The target is a flavodoxin family protein from Alteromonadales.

Target sequence: MIKTAIILGSARSDGNTAKLVERVASTLSADVFDLNTYRVLPFDYCGSADDDFRVLSSQLLDYHRLIFATPMYWYSASAQMKAFLDRLTDFLREEKDKGRQLRGKHGLLLATGASQAPAPCFEQMFTLTFKYLGMTDEGMLYCDCSNGFDNTTHNVIIDRYLAQLSTEMSVNKSACV

Starting minibinder: SPENQREIAELQRQLAVSEARVDRLEAQLSQAKADLLANDTPENRERVASLAEQLNIAYFIDWALEVAIFERQ

Predicted structure:
Amino acid sequence: MIKTAIILGSARSDGNTAKLVERVASTLSADVFDLNTYRVLPFDYCGSADDDFRVLSSQLLDYHRLIFATPMYWYSASAQMKAFLDRLTDFLREEKDKGRQLRGKHGLLLATGASQAPAPCFEQMFTLTFKYLGMTDEGMLYCDCSNGFDNTTHNVIIDRYLAQLSTEMSVNKSACV
Amino acid sequence: SPENQREIAELQRQLAVSEARVDRLEAQLSQAKADLLANDTPENRERVASLAEQLNIAYFIDWALEVAIFERQ
Repeated sequence: MIKTAIILGSARSDGNTAKLVERVASTLSADVFDLNTYRVLPFDYCGSADDDFRVLSSQLLDYHRLIFATPMYWYSASAQMKAFLDRLTDFLREEKDKGRQLRGKHGLLLATGASQAPAPCFEQMFTLTFKYLGMTDEGMLYCDCSNGFDNTTHNVIIDRYLAQLSTEMSVNKSACV
Repeated sequence: SPENQREIAELQRQLAVSEARVDRLEAQLSQAKADLLANDTPENRERVASLAEQLNIAYFIDWALEVAIFERQ
């Protein structure tokens, strides 16, 4: 069993993305880290703030799979998720020993949006991020929540994706370049 | 594989050059921060900001080389 963390970056802790995360976390026995409960200030190249990113990022290193969960806003990650991603720059610099521990971990994107399919650039941002960090890309699960998150509508897609994931090294080629 | 070993050797040479650049920029930034602490002028603030940005770029390049080597091992 792969020890799994879900990083939830959403404007609301009870919105569509949070509901998707709850469903996936139940199946994977994943621990959820809701970015709304952490003070993560923007990256600063002259010295990043001593805030909750330090403790959060250290906890995440204990997991072998990191799931990034965000709604698609303006073809991109939420502001909360983007601030977290920007702070990963600390792992290339003063926290480099911690950054090296990301290598070989599994990365996965969970997303919701108001359209039938995500914009290709949205998925590509995460694909390139995982590759740049030296992580193994497990692809994306996207839910069209134009009518809200709904167990009847979304369970089939979620169950299919998770079944593929559990068969090891899923061949889900979720639009990697 | 022999191909991977040749690629790793070239990447290691590039990494050595990259590490030297990072070291140089770290030293320059450290000095610029000391100068700013001693004399807070717009010029010294700009020098710190410029070096910090250059160093950030150098870190990104250095990291990419490390991951490229990791992927081939």

All structures and binding outcomes here are computed by a model rather than measured.

## Candidate 1

Problem: What does W63F+E66H do to the starting binder?

Solution: The pair is predicted to destabilize the complex severely, leaving no reliable binding mode. In the starting design, W63 nestles among target L92, K96, G99, R100, R103, Y132 and L133, while E66 forms salt bridges with K96, R100 and R103. A smaller ring and a lost negative charge could each be responsible.

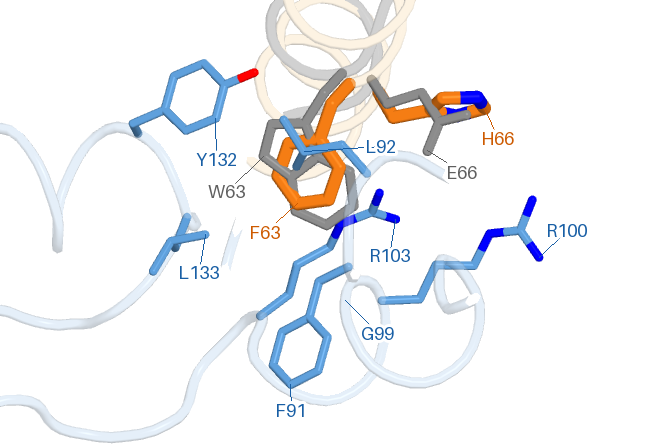
W63F+E66H beside target L92, R100, R103 and Y132, with old side chains gray, new ones orange and target residues blue. Dashes in these pictures mark polar contacts in a single prediction; a bond that most other predictions lack is treated as absent in the text.

## Candidate 2

Problem: How does the binder fare with A64L+F70K?

Solution: It is predicted to bind far more weakly, and its placement becomes uncertain. Originally, A64 grazes target Y132 and F70 lies against target R103. Lysine may repel that arginine, or leucine may crowd its surroundings.

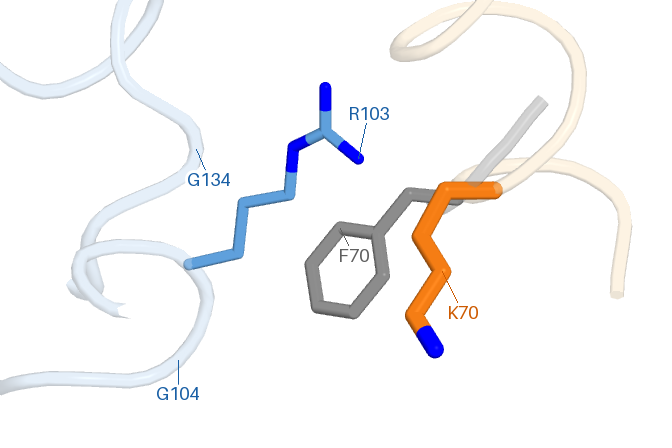
F70K with target R103, G104 and G134.

## Candidate 3

Problem: What follows from E53L+E66Y in the binder?

Solution: These swaps are predicted to diminish binding sharply, with no dependable pose. E53 only brushes target Y45, so losing E66's salt bridges is the likelier cause, though neither swap is tested alone.

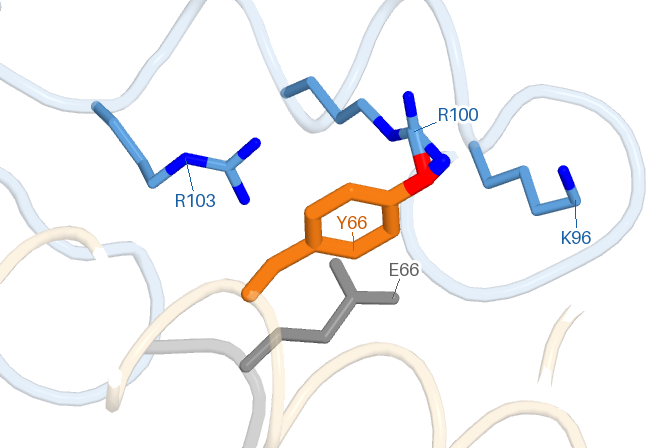
E66Y with target K96, R100 and R103.

## Candidate 4

Problem: How does A49L+V67I affect the binder?

Solution: The pair is predicted to stabilize the complex. L49 just reaches target C46, whereas alanine had no steady contact, and I67 turns valine's glancing touch on target R103 into packing. Binder F70 gains target G134, although W63 loses L133. Added nonpolar surface plausibly helps, and both swaps are kept.

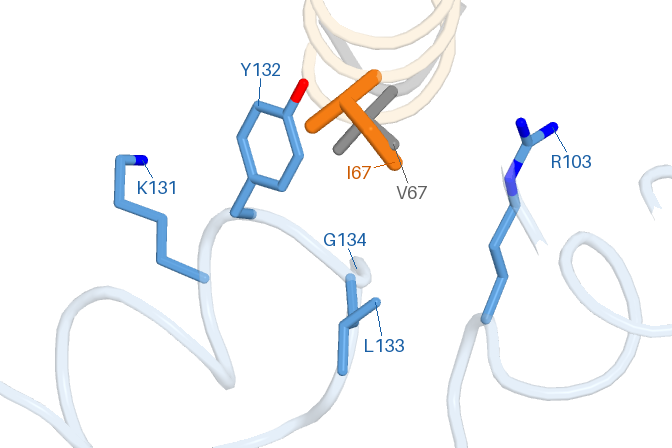
V67I with target R103, K131, Y132, L133 and G134.

## Candidate 5

Problem: What does E71W do to the best design so far?

Solution: The binder is predicted to bind more tightly. E71's salt bridge to target K131 gives way to a hydrogen bond with that residue's backbone, and tryptophan packs against target K131, G134 and M135. The broad ring apparently outweighs an ion pair here, and W71 is carried forward.

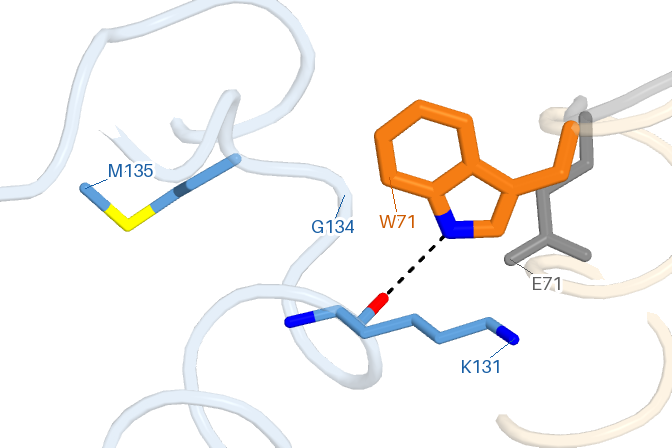
E71W with target K131, G134 and M135.

## Candidate 6

Problem: What comes of adding L49V+E53Q to the binder?

Solution: Together they are predicted to boost binding. V49 settles against target C46 and Q53 against target Y45, where the old residues made only light contact. Compact valine and uncharged glutamine may fit this loop more closely, but their contributions cannot be separated. Both join the best design so far.

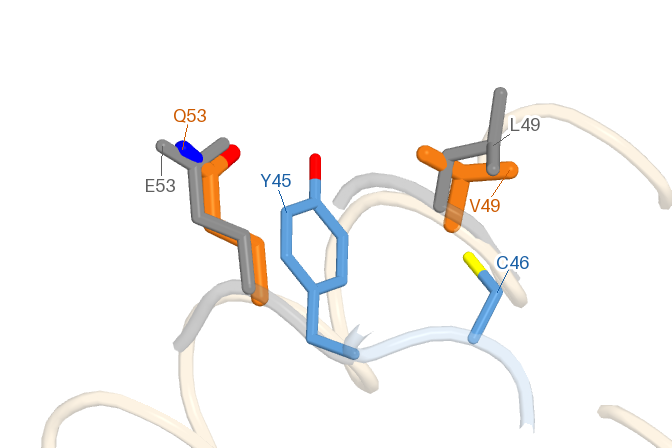
L49V+E53Q with target Y45 and C46.

## Candidate 7

Problem: How does the binder respond to F60I+I67F?

Solution: It is predicted to bind much more weakly, and no trustworthy arrangement emerges. Before the swaps, F60 packs against target T89, L92 and Y132, and I67 against R103 and Y132. Removing a flat ring at one site or forcing one into the other could spoil the fit.

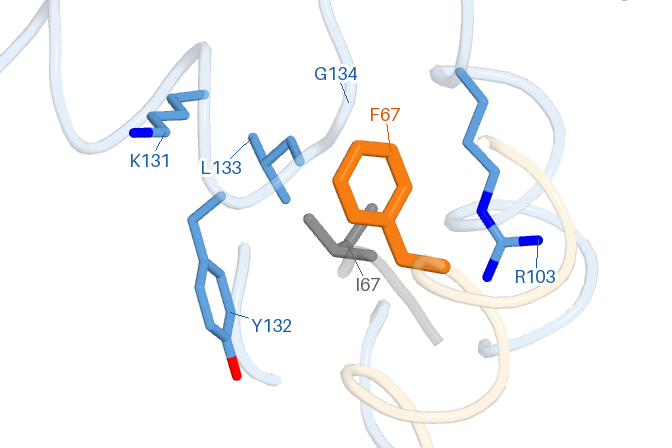
I67F with target R103, K131, Y132, L133 and G134.

## Candidate 8

Problem: What is the effect of binder swaps Y59F+F70Y?

Solution: Predicted binding is essentially unchanged. F59 keeps tyrosine's contact with target R93. Y70 keeps target R103 and G134 and adds a hydrogen bond to the G104 backbone, without net benefit. The rings seem to matter more than their hydroxyls, and neither swap is adopted.

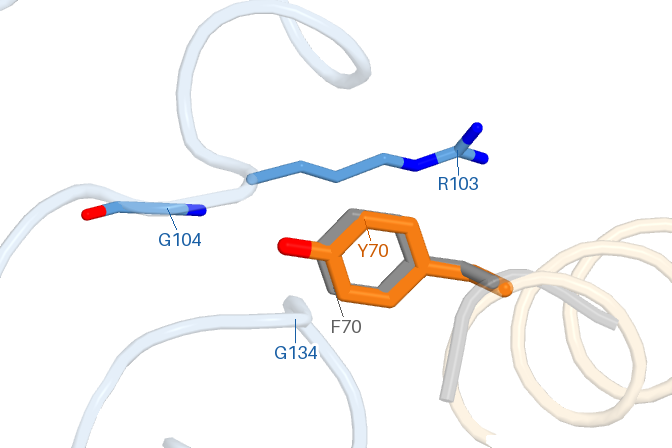
F70Y with target R103, G104 and G134.

## Candidate 9

Problem: What happens when the binder takes F60L+A64K?

Solution: The pair is predicted to destabilize the complex greatly. L60 retains target L92 but loses F60's packing on T89 and Y132 and its backbone hydrogen bond to Y132. Binder N56 also loses target F43. K64, like alanine, only skims target Y132, which points toward the missing ring without proving it responsible.

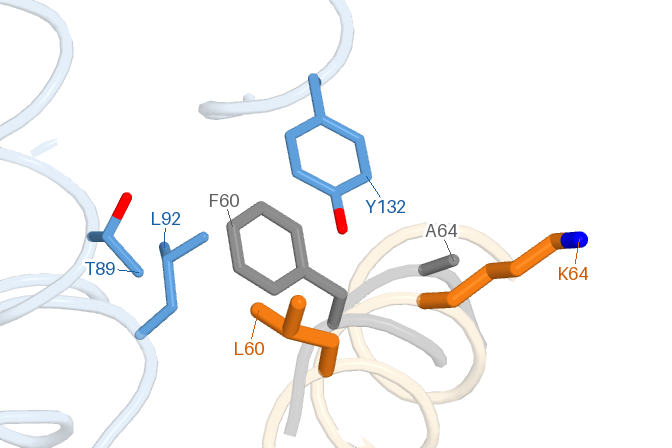
F60L+A64K with target T89, L92 and Y132.

## Candidate 10

Problem: How does N56Y change the binder's prospects?

Solution: This swap is predicted to diminish binding. Tyrosine keeps target F43 and Y45 and reaches T89, but gives up asparagine's hydrogen bond to R93. Binder V49 also slips off target C46. A small polar side chain seems to suit this site better than extra bulk.

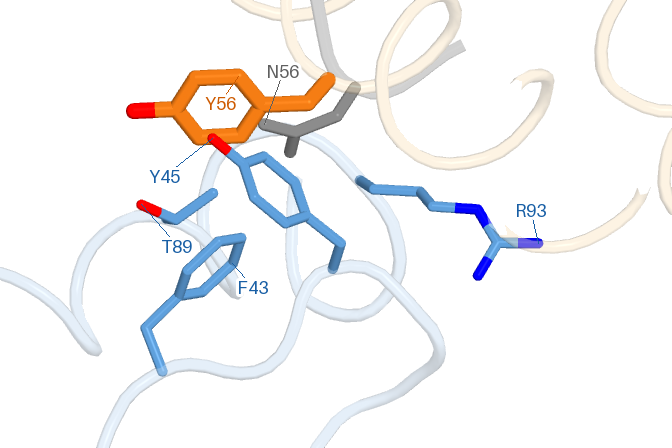
N56Y with target F43, Y45, T89 and R93.

## Candidate 11

Problem: What does W71Y mean for the binder?

Solution: It is predicted to bind more weakly. Tyrosine preserves the hydrogen bond to target K131's backbone and the packing on K131 and G134, but misses M135. Binder V49 loses target C46 too. Tryptophan's larger ring system probably covers this patch better.

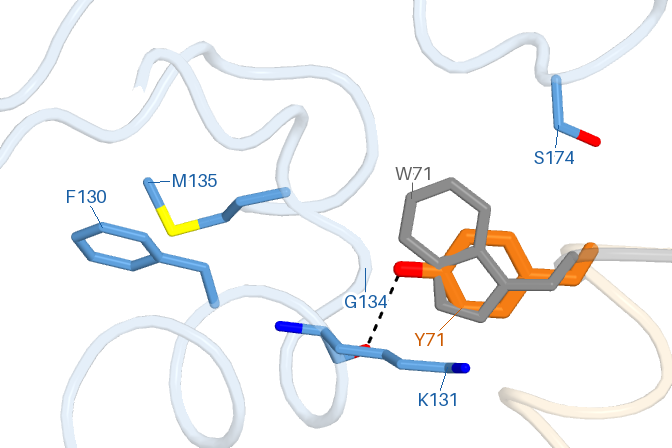
W71Y with target K131, G134 and M135.

## Candidate 12

Problem: What does the binder swap I67V do?

Solution: Returning to valine is predicted to destabilize the complex. V67 keeps target Y132 but no longer packs on R103, while binder V49 and W71 lose packing on target C46 and K131, respectively. Isoleucine's extra carbon apparently fills useful space, suggesting it contributed in candidate 4.

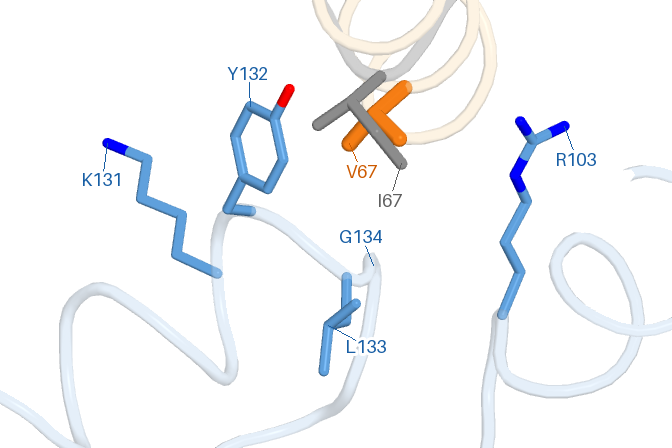
I67V with target R103, K131, Y132, L133 and G134.

## Candidate 13

Problem: How does A52S+W63F play out in the binder?

Solution: The pair is predicted to diminish binding heavily. S52 keeps alanine's contacts with target Y45 and C46. F63, however, loses target K96, R100 and R103, and lacks the indole NH that lets tryptophan hydrogen-bond to the Y132 backbone. Binder N56 also loses its bond to target R93, and W71 its packing on K131. W63F is the likelier culprit, although it is never isolated.

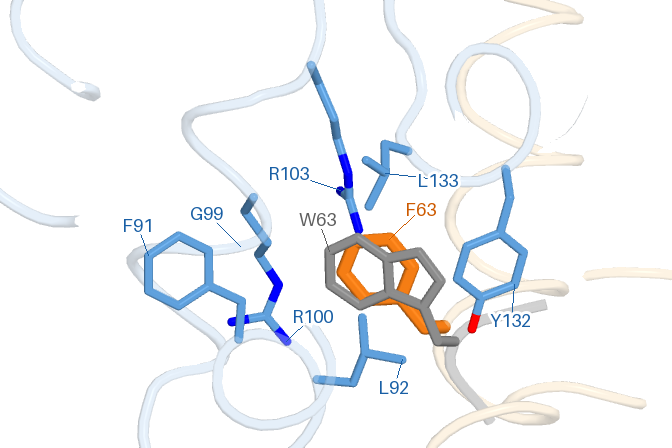
W63F with target L92, G99, R100, R103 and Y132.

## Candidate 14

Problem: What results from F70M in the binder?

Solution: The design is predicted to bind more weakly. Methionine still meets target R103 and G134, so the local contacts explain little, though binder W71 loses target M135. A rigid ring may lie against arginine better than a flexible chain does.

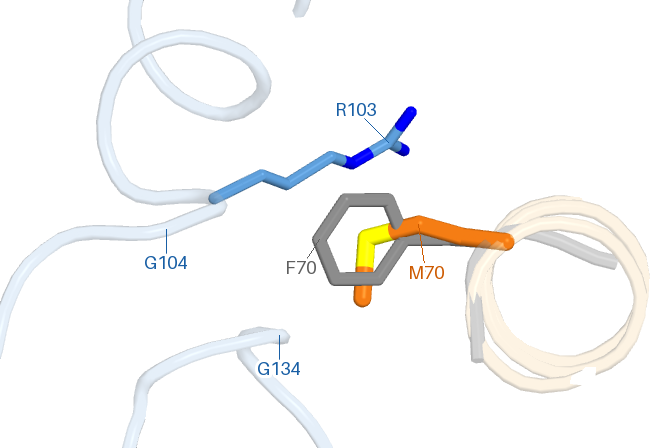
F70M with target R103, G104 and G134.

## Candidate 15

Problem: How does the binder do with F60Q+E66G?

Solution: These swaps are predicted to destabilize the complex drastically. Q60 merely grazes target Y132 in place of F60's packing, and G66 cannot form salt bridges. Glycine may also loosen the helix. Elsewhere the binder loses packing on target C46 and F43, and its new hydrogen bond to Y45 and packing on G134 do not compensate.

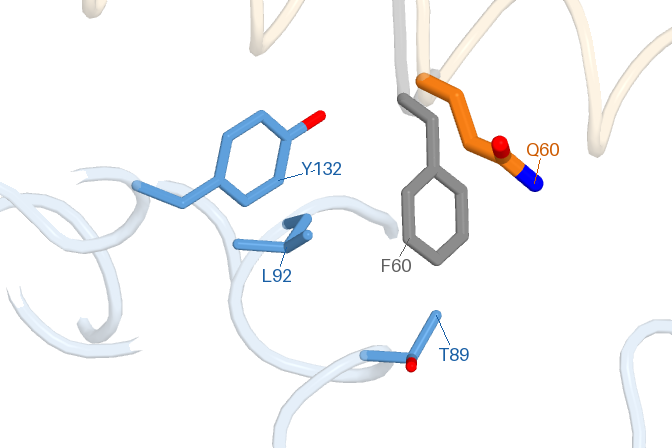
F60Q with target T89, L92 and Y132.

## Candidate 16

Problem: Where does F60H leave the binder?

Solution: Binding is predicted to stay about the same. Histidine keeps target L92 and the backbone hydrogen bond to Y132, trading packing on T89 and Y132 for another hydrogen bond to Y132. Binder V49 loses target C46. A flat ring with polar bonding may offset reduced packing, but F60 stays.

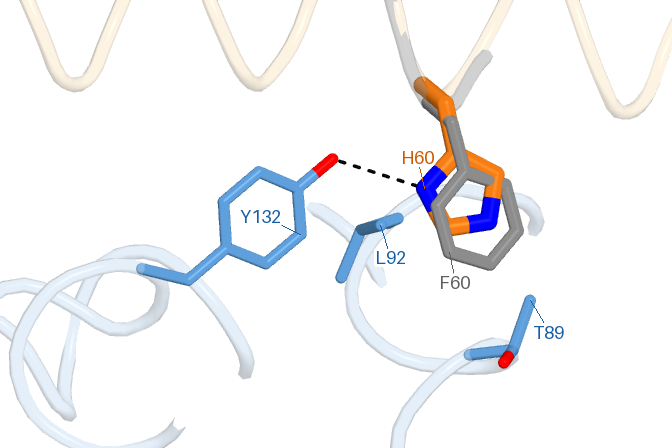
F60H with target T89, L92 and Y132.

## What the target wants

Candidate 6 is the overall best. It carries A49V+E53Q+V67I+E71W and is predicted to bind far more tightly than the starting design.

Final sequence: SPENQREIAELQRQLAVSEARVDRLEAQLSQAKADLLANDTPENRERVVSLAQQLNIAYFIDWALEIAIFWRQ

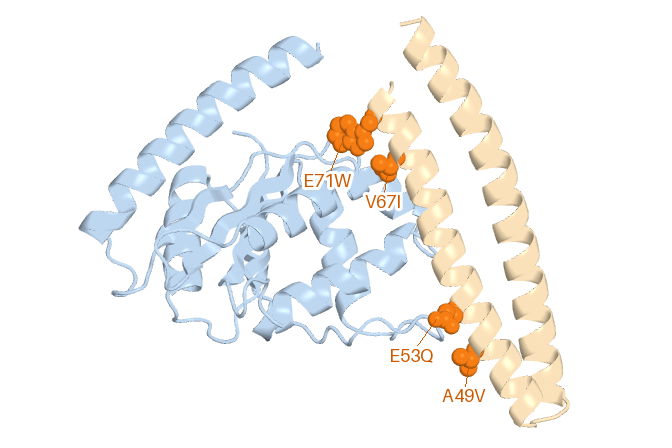
The whole final complex, with the target pale blue, the binder pale orange and side chains that differ from the start as orange spheres.

The predictions favor an interface carried by the binder's second helix. At its center, they favor a flat ring at 60, phenylalanine or histidine, and W63 beside target L92 and Y132. Acidic D62 and E66 complement the target's basic patch, D62 meeting K96 and E66 meeting K96, R100 and R103. The evidence for W63 and E66 comes from paired swaps, and D62 is never varied.

Toward the helix's end, the predictions favor I67 and an aromatic residue at 70 against target R103, with W71 covering K131, G134 and M135. Toward its start, they favor V49, A52 and Q53 along target Y45 and C46, a small hydrogen-bonding N56 beside R93, and a ring at 59 against that same arginine.

They disfavor tyrosine at 56 or 71, valine at 67 and methionine at 70. The largest predicted losses come from pairs that remove the ring at 60 or 70, shrink W63 or take the charge from E66.